# Nanobody design review: a halobacterial CopG family regulator

The target was a CopG family transcriptional regulator from Halobacteria.

Target sequence: MSSSPQTETYEVTLTRDEQWVAHHVLSNRFDEALDDDETPPEWVLESLEAIEADAETRLTGSQADRLYTALTAYVDRDDAPDGDVVHGSAALETLEGVREA

Starting nanobody sequence: QVQLVESGGGMVQPGGSLRLSCAASGFTFSVHYMSWVRRAPGKGPEWVSTIFWVGQWTSYADSVKGRFTISRDNAKNTLYLQMNSLKPEDTALYYCARDPGPTLDRPDAHWGQGTQVTVSS

Computed backbone of the complex, before any changes:
Amino acid sequence: MSSSPQTETYEVTLTRDEQWVAHHVLSNRFDEALDDDETPPEWVLESLEAIEADAETRLTGSQADRLYTALTAYVDRDDAPDGDVVHGSAALETLEGVREA
Amino acid sequence: QVQLVESGGGMVQPGGSLRLSCAASGFTFSVHYMSWVRRAPGKGPEWVSTIFWVGQWTSYADSVKGRFTISRDNAKNTLYLQMNSLKPEDTALYYCARDPGPTLDRPDAHWGQGTQVTVSS
Repeated sequence: MSSSPQTETYEVTLTRDEQWVAHHVLSNRFDEALDDDETPPEWVLESLEAIEADAETRLTGSQADRLYTALTAYVDRDDAPDGDVVHGSAALETLEGVREA
Repeated sequence: QVQLVESGGGMVQPGGSLRLSCAASGFTFSVHYMSWVRRAPGKGPEWVSTIFWVGQWTSYADSVKGRFTISRDNAKNTLYLQMNSLKPEDTALYYCARDPGPTLDRPDAHWGQGTQVTVSS
């Protein structure tokens, strides 16, 4: 748990299928860093931990913004499977609510 | 390099059990969800089961629910599939897969070479 004054979190309610897409996007970012011999970005690891928490998913505003950006890039890909686009877009709507609130 | 190596397949009579293993290397196993996928003779790939990185989230195809159990040991970088009450219909080449998606169509998925399971009298 961080003691930073910037650690305020918000509940992000995702369905199982939405979590699966978000997890995939985060895992891809992790892989991309390793493929380039770089340390994976801290926000990726933090978001992965938040998505897999036993309790409700909670993200900081920064985590929600970064996940939103990454999910947008994913669902816009020409080769994204139709199911991932549907569930990823639904997750984006939920994240937009957090970013605006 | 990502490597996935399956083992534990073999021949077994109907009603028998097998435990498959998948040794993973070349990536941080603990942050990826993993799946088992099977390919029966003359058929396309069929999703069997998926487990998320902490091991608390599992999902199964209807055809294997109650008979198969997916698990992982992140300290050993190993994925498992416990298969009980095996039926001839379970005969297939079983693949370990990283991030294949529920319809097995993600272009950035990684696959092992497979281990053969044969269920016959």

All structures and binding changes described here were computed rather than measured, and reflect how a structure prediction model rated each variant's interface.

## CDR3 near target Pro81 and Asn28

Step 1 made the mutation Asp105Ile in the binder's CDR3, where the aspartate had rested against Pro81 in a target loop. Predicted binding was weaker, and the starting design remained the running best. The variant could not be placed on the target with confidence, so its contacts offered no explanation.

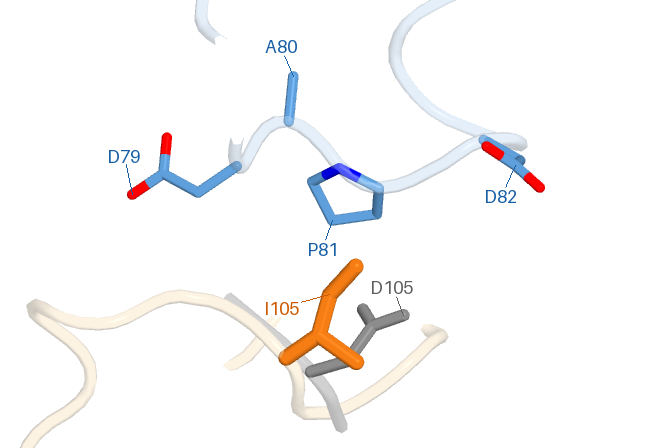
Asp105Ile laid onto the earlier pose near target Asp79, Pro81 and Asp82, with the old side chain gray, the new one orange and target residues blue. Throughout, dashed lines are the polar contacts of just the one model drawn; the text goes by what most predictions agree on, which may be fewer bonds.

Step 2, Asp108His, replaced a CDR3 aspartate that hydrogen-bonded to target Asn28. The mutation was predicted to be neutral and was not kept. The histidine only grazed target Asp79, while binder Asp105 and Pro107 lost their contacts with target Pro81 and Asp79. These interactions, like the bond to Asn28, therefore seemed to contribute little.

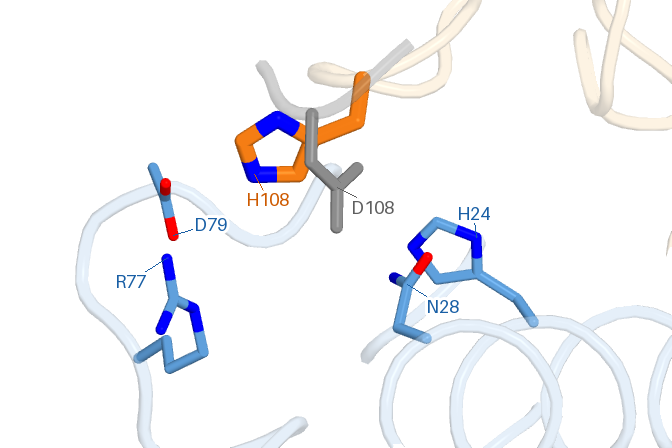
Asp108His with target His24, Asn28, Arg77 and Asp79.

## CDR2 and CDR1 around target Glu52 and Phe30

Step 3 combined Trp53Gly and Val54Thr in CDR2. The tryptophan had lain against target His23, Leu48 and Glu52 and hydrogen-bonded to that glutamate, which the valine also touched and bonded to through its backbone. Predicted affinity rose, and the double mutant became the running best.

Both new residues made backbone hydrogen bonds to target Glu52, Thr54 added a side-chain bond to it, and binder Phe52 gained contact with target Gln19. Removing the bulky indole may have let the loop settle against the target helix, but the effects of the two mutations could not be separated.

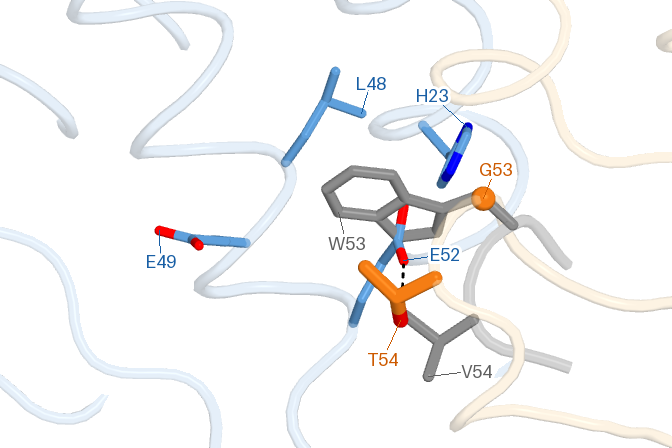
Trp53Gly and Val54Thr with target His23, Leu48, Glu49 and Glu52.

Step 4 tested Thr28Met in CDR1, at a threonine that leaned on target Phe30. The variant ranked about the same, so threonine stayed. Methionine kept that contact and reached target Leu34, but binder Val31 lost a backbone hydrogen bond to target Ser27, among other shifts. The gains and losses may have cancelled.

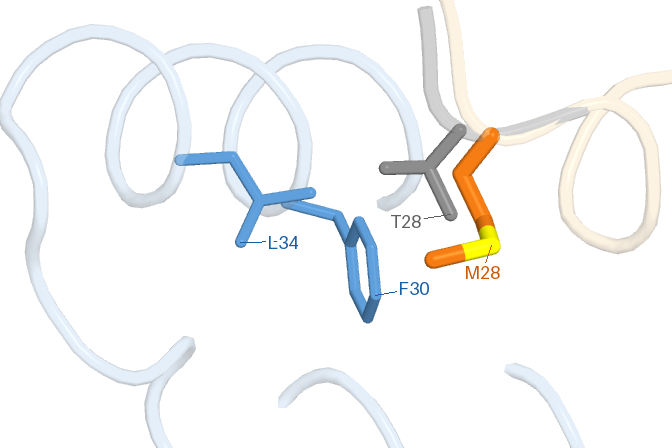
Thr28Met beside target Phe30 and Leu34.

In step 5, Val31Leu lengthened a CDR1 residue that touched target Phe30 and Leu48 and bonded through its backbone to Ser27. This was predicted to weaken binding, and valine was retained. Leucine held only the Phe30 contact. Binder Trp47 also came away from target Trp20, and binder Phe52 from target Gln19 and His23. The compact valine probably fitted a space that leucine could not occupy without disturbing the surrounding interface.

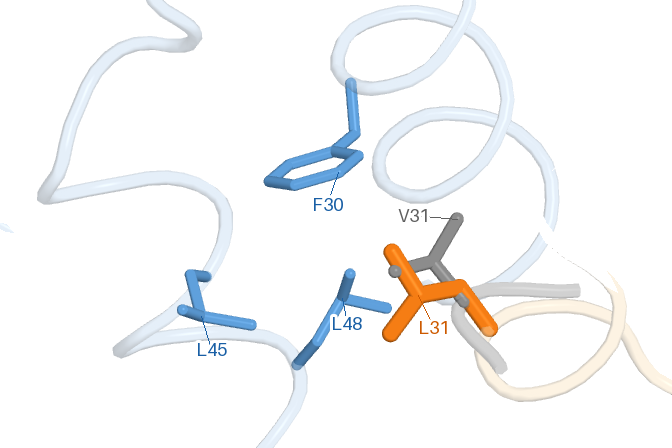
Val31Leu with target Phe30, Leu45 and Leu48.

Step 6 introduced Gly53Arg, where the glycine's contact had been a backbone hydrogen bond to target Glu52. Predicted affinity was essentially unchanged, and the running best stood. Arginine formed a salt bridge with Glu52, but neighbouring binder Thr54 lost its backbone bond to the same residue. The position evidently had room for a long, flexible side chain, although pairing opposite charges brought no net benefit.

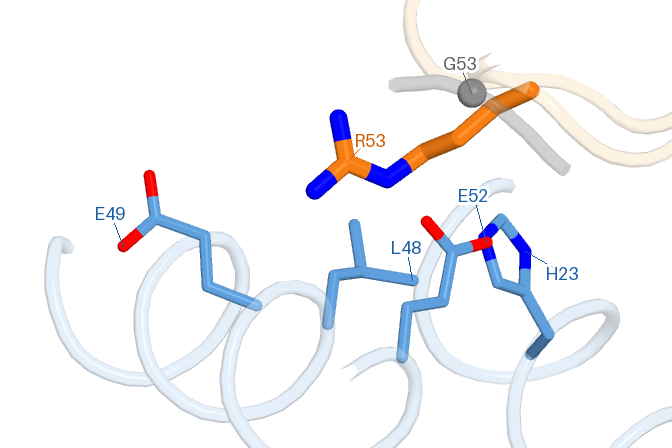
Gly53Arg with target His23, Leu48, Glu49 and Glu52.

Step 7 paired Gln56His with Ser59Tyr in CDR2. The glutamine had only skimmed target Glu52, Ala53 and Asp54, and the serine had touched target Arg16. Together the mutations were predicted to be neutral, and neither was carried forward. His56 met target Asp54, and Tyr59 lay against target Arg16 and Trp20, while binder Trp57 left those residues for target Glu52. One aromatic ring appeared simply to have taken over from another.

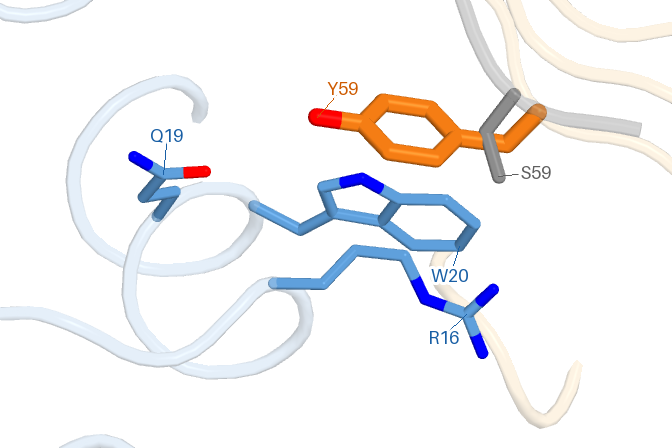
Ser59Tyr with target Arg16, Gln19 and Trp20.

Step 8, Gly55Leu, added a side chain at a CDR2 position that was scarcely in reach of target Glu52. The ranking hardly moved, and glycine stayed. Leu55 gained packing and a backbone hydrogen bond with Glu52, but binder Phe52 and Trp57 lost contact with target Gln19 and Trp20, respectively. Again, a local gain may have been offset elsewhere.

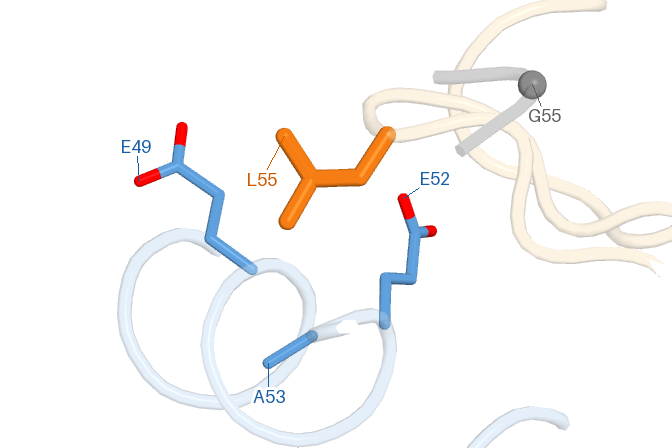
Gly55Leu near target Glu49, Glu52 and Ala53, with the old binder laid onto the new pose.

## The target's Asp79 loop, Glu52 and Trp20

Step 9 made Pro107Lys in CDR3, where the proline sat against target Asp79 and Pro81. Predicted binding was about as strong as before, and the mutation was set aside. Lysine merely brushed Asp79 and formed no salt bridge, and binder Asp105 lost its contact with target Pro81. As in step 2, close packing on this target loop seemed dispensable.

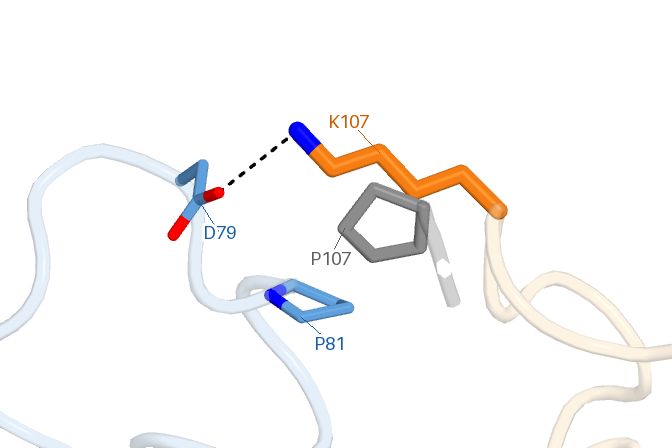
Pro107Lys beside target Asp79 and Pro81.

In step 10, Thr54Glu replaced the CDR2 threonine that lay against target Glu52 and hydrogen-bonded to it through both backbone and side chain. The mutation was predicted to be beneficial and joined the running best.

The contacts did not readily explain this. Glu54 had only marginal contact with the like-charged target Glu52, and binder Arg98 lost its salt bridge to target Asp31. On the other hand, binder Tyr33, Trp47 and Phe52 gained packing against target Trp20, Arg16 and Ile51, respectively, so a shift in how the binder sat may have helped. The threonine's hydroxyl was apparently unnecessary.

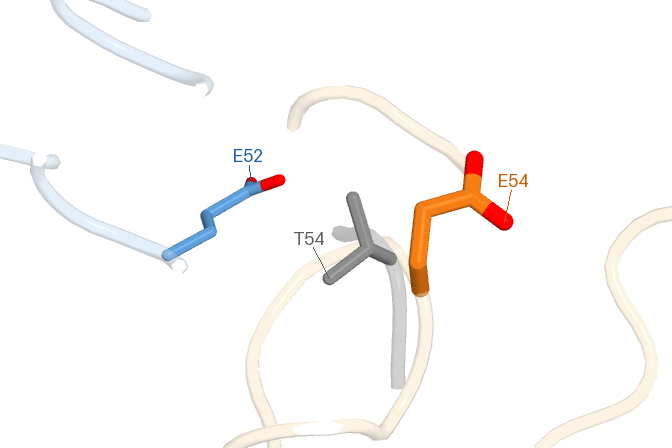
Thr54Glu beside target Glu52.

Step 11 tested Tyr33Ala in CDR1, where the tyrosine ring contacted target Trp20 and His23. Predicted binding was far stronger, and this variant became the running best.

Alanine itself hardly reached either residue. Binder Glu54, however, gained packing and a backbone hydrogen bond with target Glu52, and binder Trp57 gained a hydrogen bond to target Gln19, while some CDR1 and CDR3 contacts were lost. The tyrosine may have acted as a wedge against the bulky target Trp20, keeping CDR2 from seating fully. Its contacts had been a poor guide to its value.

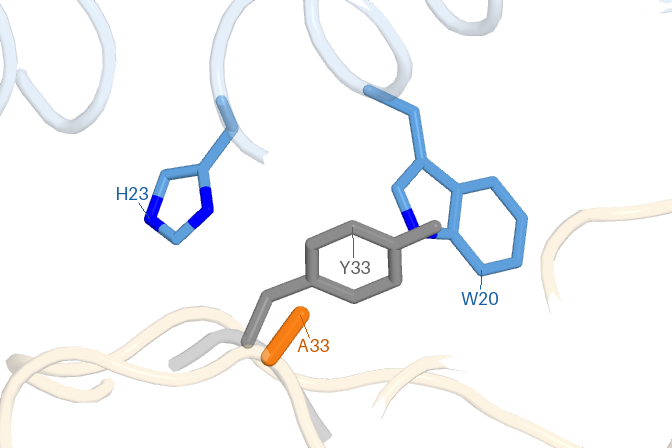
Tyr33Ala with target Trp20 and His23.

Step 12, Ser35Val, changed a CDR1 serine at the very edge of contact with target Trp20. It was predicted to be neutral, and serine was retained. Valine did lie against the indole, with no changes elsewhere, but the added hydrophobic contact was presumably too small to matter.

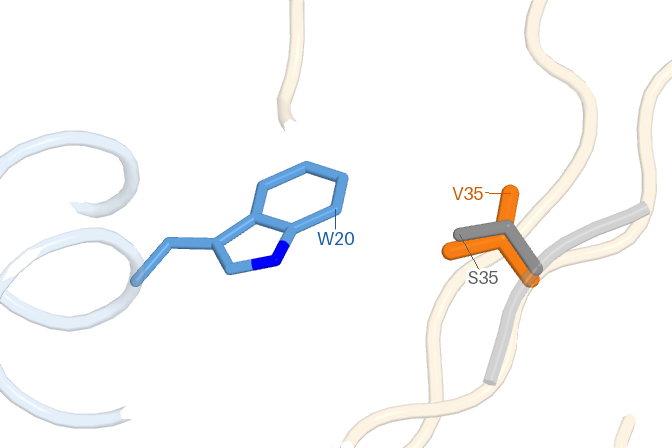
Ser35Val beside target Trp20.

Step 13 put a methyl group on CDR2 with Gly53Ala, at the glycine whose backbone bonded to target Glu52. The variant ranked level with the running best and was not adopted. Alanine kept that bond and added a backbone bond to target His23, and binder Val31 and Gly55 also gained backbone bonds. With alanine and arginine both tolerated, the position did not appear to need glycine's particular flexibility.

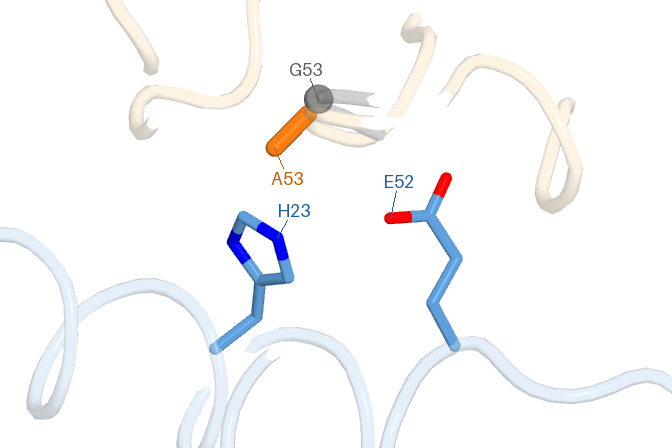
Gly53Ala with target His23 and Glu52.

## Along the target helix from Arg16 to Leu34

Step 14 exchanged one aromatic residue for another with Trp57Tyr in CDR2. The tryptophan had rested on target Arg16 and hydrogen-bonded to Gln19. Predicted affinity fell sharply, and tryptophan stayed. Tyrosine retained only a faint contact with Gln19. The larger indole could probably cover the arginine while offering its ring NH as a hydrogen-bond donor, a geometry that a phenol could not reproduce.

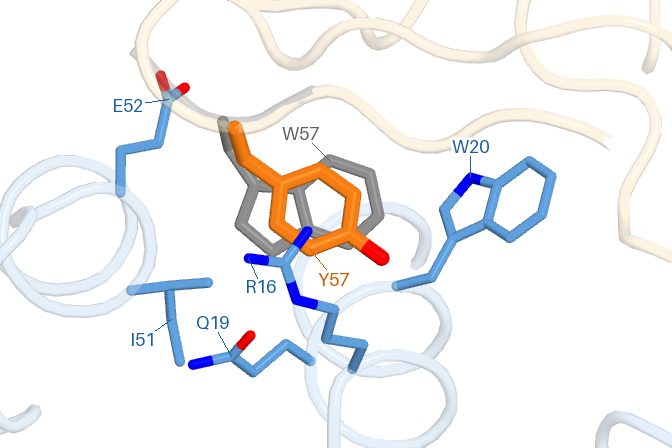
Trp57Tyr with target Arg16, Gln19, Trp20, Ile51 and Glu52.

In step 15, Asp99Ser altered a CDR3 aspartate that hydrogen-bonded to target Trp20 and His24 and sat against the histidine. The variant ranked worse and was dropped. Serine made neither bond and only just reached His24. New contacts from binder Trp57 to target Trp20 and from binder Thr58 to target Arg16 did not compensate. Serine was likely too short to replace a carboxylate that could accept hydrogen bonds from both rings.

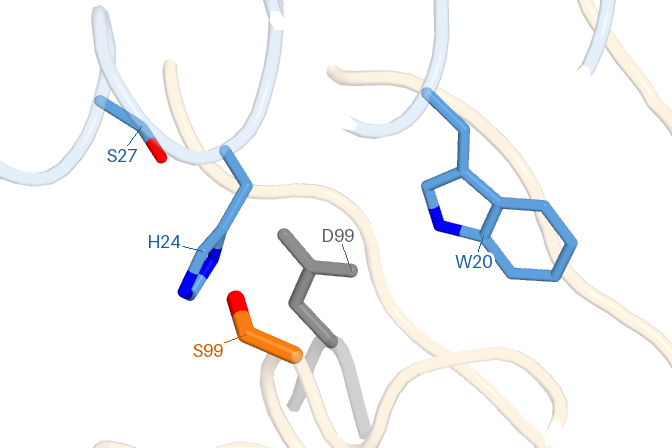
Asp99Ser with target Trp20, His24 and Ser27.

Step 16 combined Gly101Glu and Arg106His in CDR3. The glycine had lightly touched target Trp20, while the arginine lay against target His24 and Asp84 and formed a salt bridge with the latter. The pair was predicted to be strongly deleterious and was not kept.

His106 still touched target His24, but the salt bridge was gone, and Glu101 brought a negative charge close to target Asp84. Binder Asp99 also lost its bond to target Trp20. Trading attraction for repulsion at Asp84 was a plausible cause, though neither mutation was tested alone.

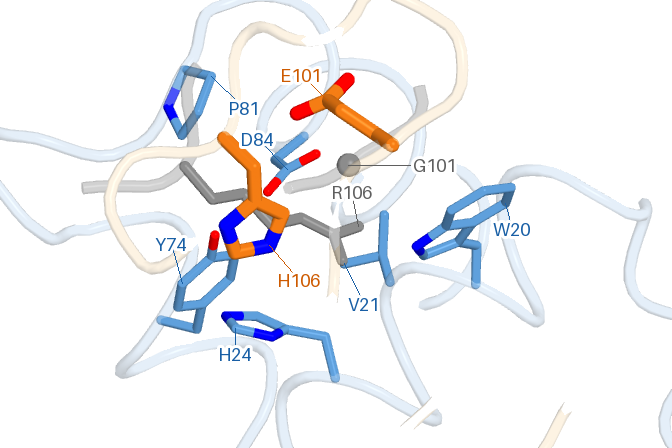
Arg106His and Gly101Glu with target Trp20, His24, Tyr74, Pro81 and Asp84.

Step 17 repeated Thr28Met, now in a binder carrying Glu54 and Ala33, with the threonine still against target Phe30. Predicted affinity held steady, leaving the running best unchanged. This time methionine contacted Phe30 alone. The two backgrounds together suggested that a longer hydrophobic side chain had little to offer here.

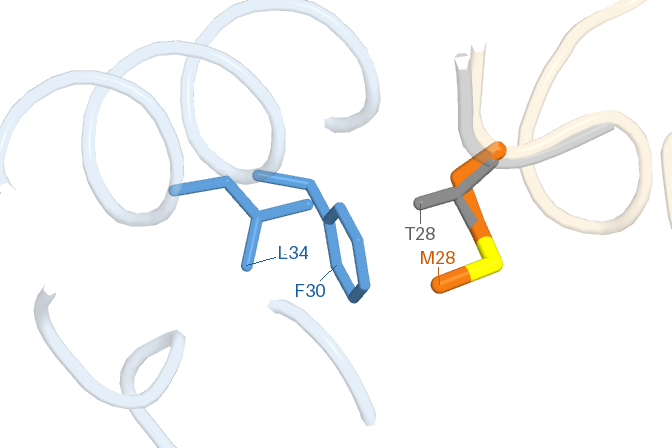
Thr28Met with target Phe30 and Leu34.

Step 18, Asp99Gly, removed the CDR3 side chain that bonded to target Trp20 and His24. Predicted binding was much weaker, and aspartate was retained. Glycine had no consistent contact with the target, and binder Trp57 lost its bond to target Gln19. Binder Pro100 came into contact with Trp20 and His24 instead. Taken with the serine variant, this suggested that these rings favored a hydrogen-bond acceptor of sufficient reach, for which nonpolar packing was no substitute.

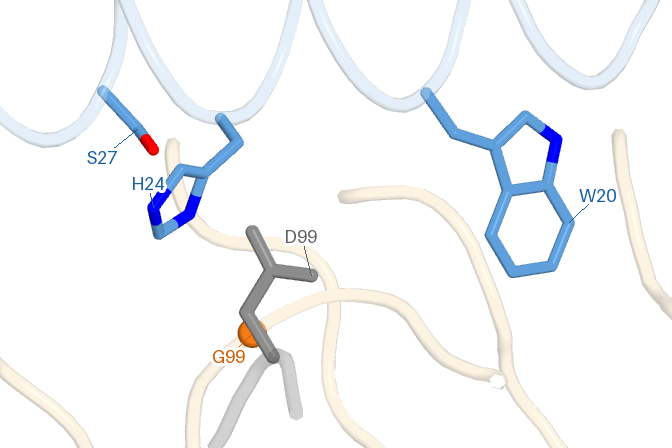
Asp99Gly with target Trp20, His24 and Ser27.

Step 19 made Arg98Ser and Pro102Met together in CDR3. In the running best, the arginine was once more salt-bridged to target Asp31, and the proline lay on target Trp20. The variant ranked far worse and was discarded. The binder adopted a different pose, in which Ser98 had no stable target contact and Met102 only grazed target His24. The lost charge pair, the loss of proline's rigidity and packing, or both could have been responsible. Step 10 had shown that a design could rank better without that salt bridge, so its loss alone was an uncertain explanation.

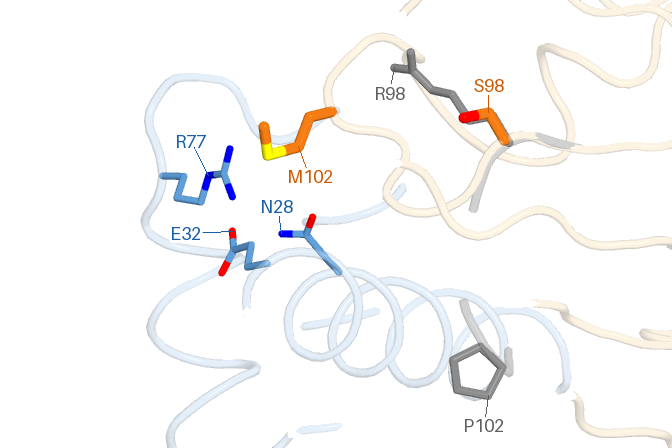
Pro102Met and Arg98Ser with target Asn28, Glu32 and Arg77, the old binder laid onto the new pose.

## The interface as a whole

The best design overall came from step 11 and differed from the start by Tyr33Ala, Trp53Gly and Val54Glu, the last by way of threonine. It ranked far better than the starting design, and its interface was predicted with confidence.

Final nanobody sequence: QVQLVESGGGMVQPGGSLRLSCAASGFTFSVHAMSWVRRAPGKGPEWVSTIFGEGQWTSYADSVKGRFTISRDNAKNTLYLQMNSLKPEDTALYYCARDPGPTLDRPDAHWGQGTQVTVSS

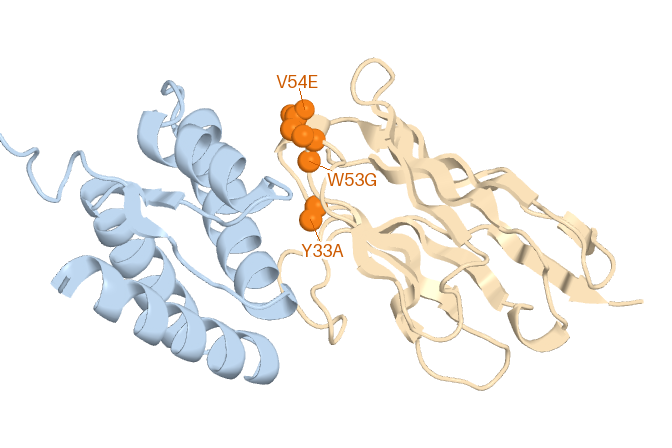
The final complex, with the target pale blue, the binder pale orange and the side chains that differ from the start shown as orange spheres.

The predictions favored a binder built around the target helix bearing Trp20 and His24. The clearest requirements were an aspartate at binder position 99 to hydrogen-bond to both rings, a tryptophan at 57 to span target Arg16 and Gln19, and a compact valine at 31 against target Phe30. Paired mutations also supported keeping binder Arg106 and Gly101 near target Asp84, along with binder Arg98 and Pro102, although their individual shares were unresolved. Binder Trp47, Thr50 and Phe52 all contacted target Trp20 but were never varied.

The predictions also favored less bulk at binder position 33, where alanine far outranked tyrosine. Glycine, alanine and arginine ranked alike at 53, and glutamate was preferred to threonine at 54 for reasons that remained unclear. Larger side chains at 28, 35, 55, 56 and 59 could add contacts but brought no predicted gain. The changes to avoid, on this evidence, were restoring tyrosine at 33, leucine at 31, tyrosine at 57, a shorter side chain at 99, isoleucine at 105, and swapping positive for negative charge near target Asp84.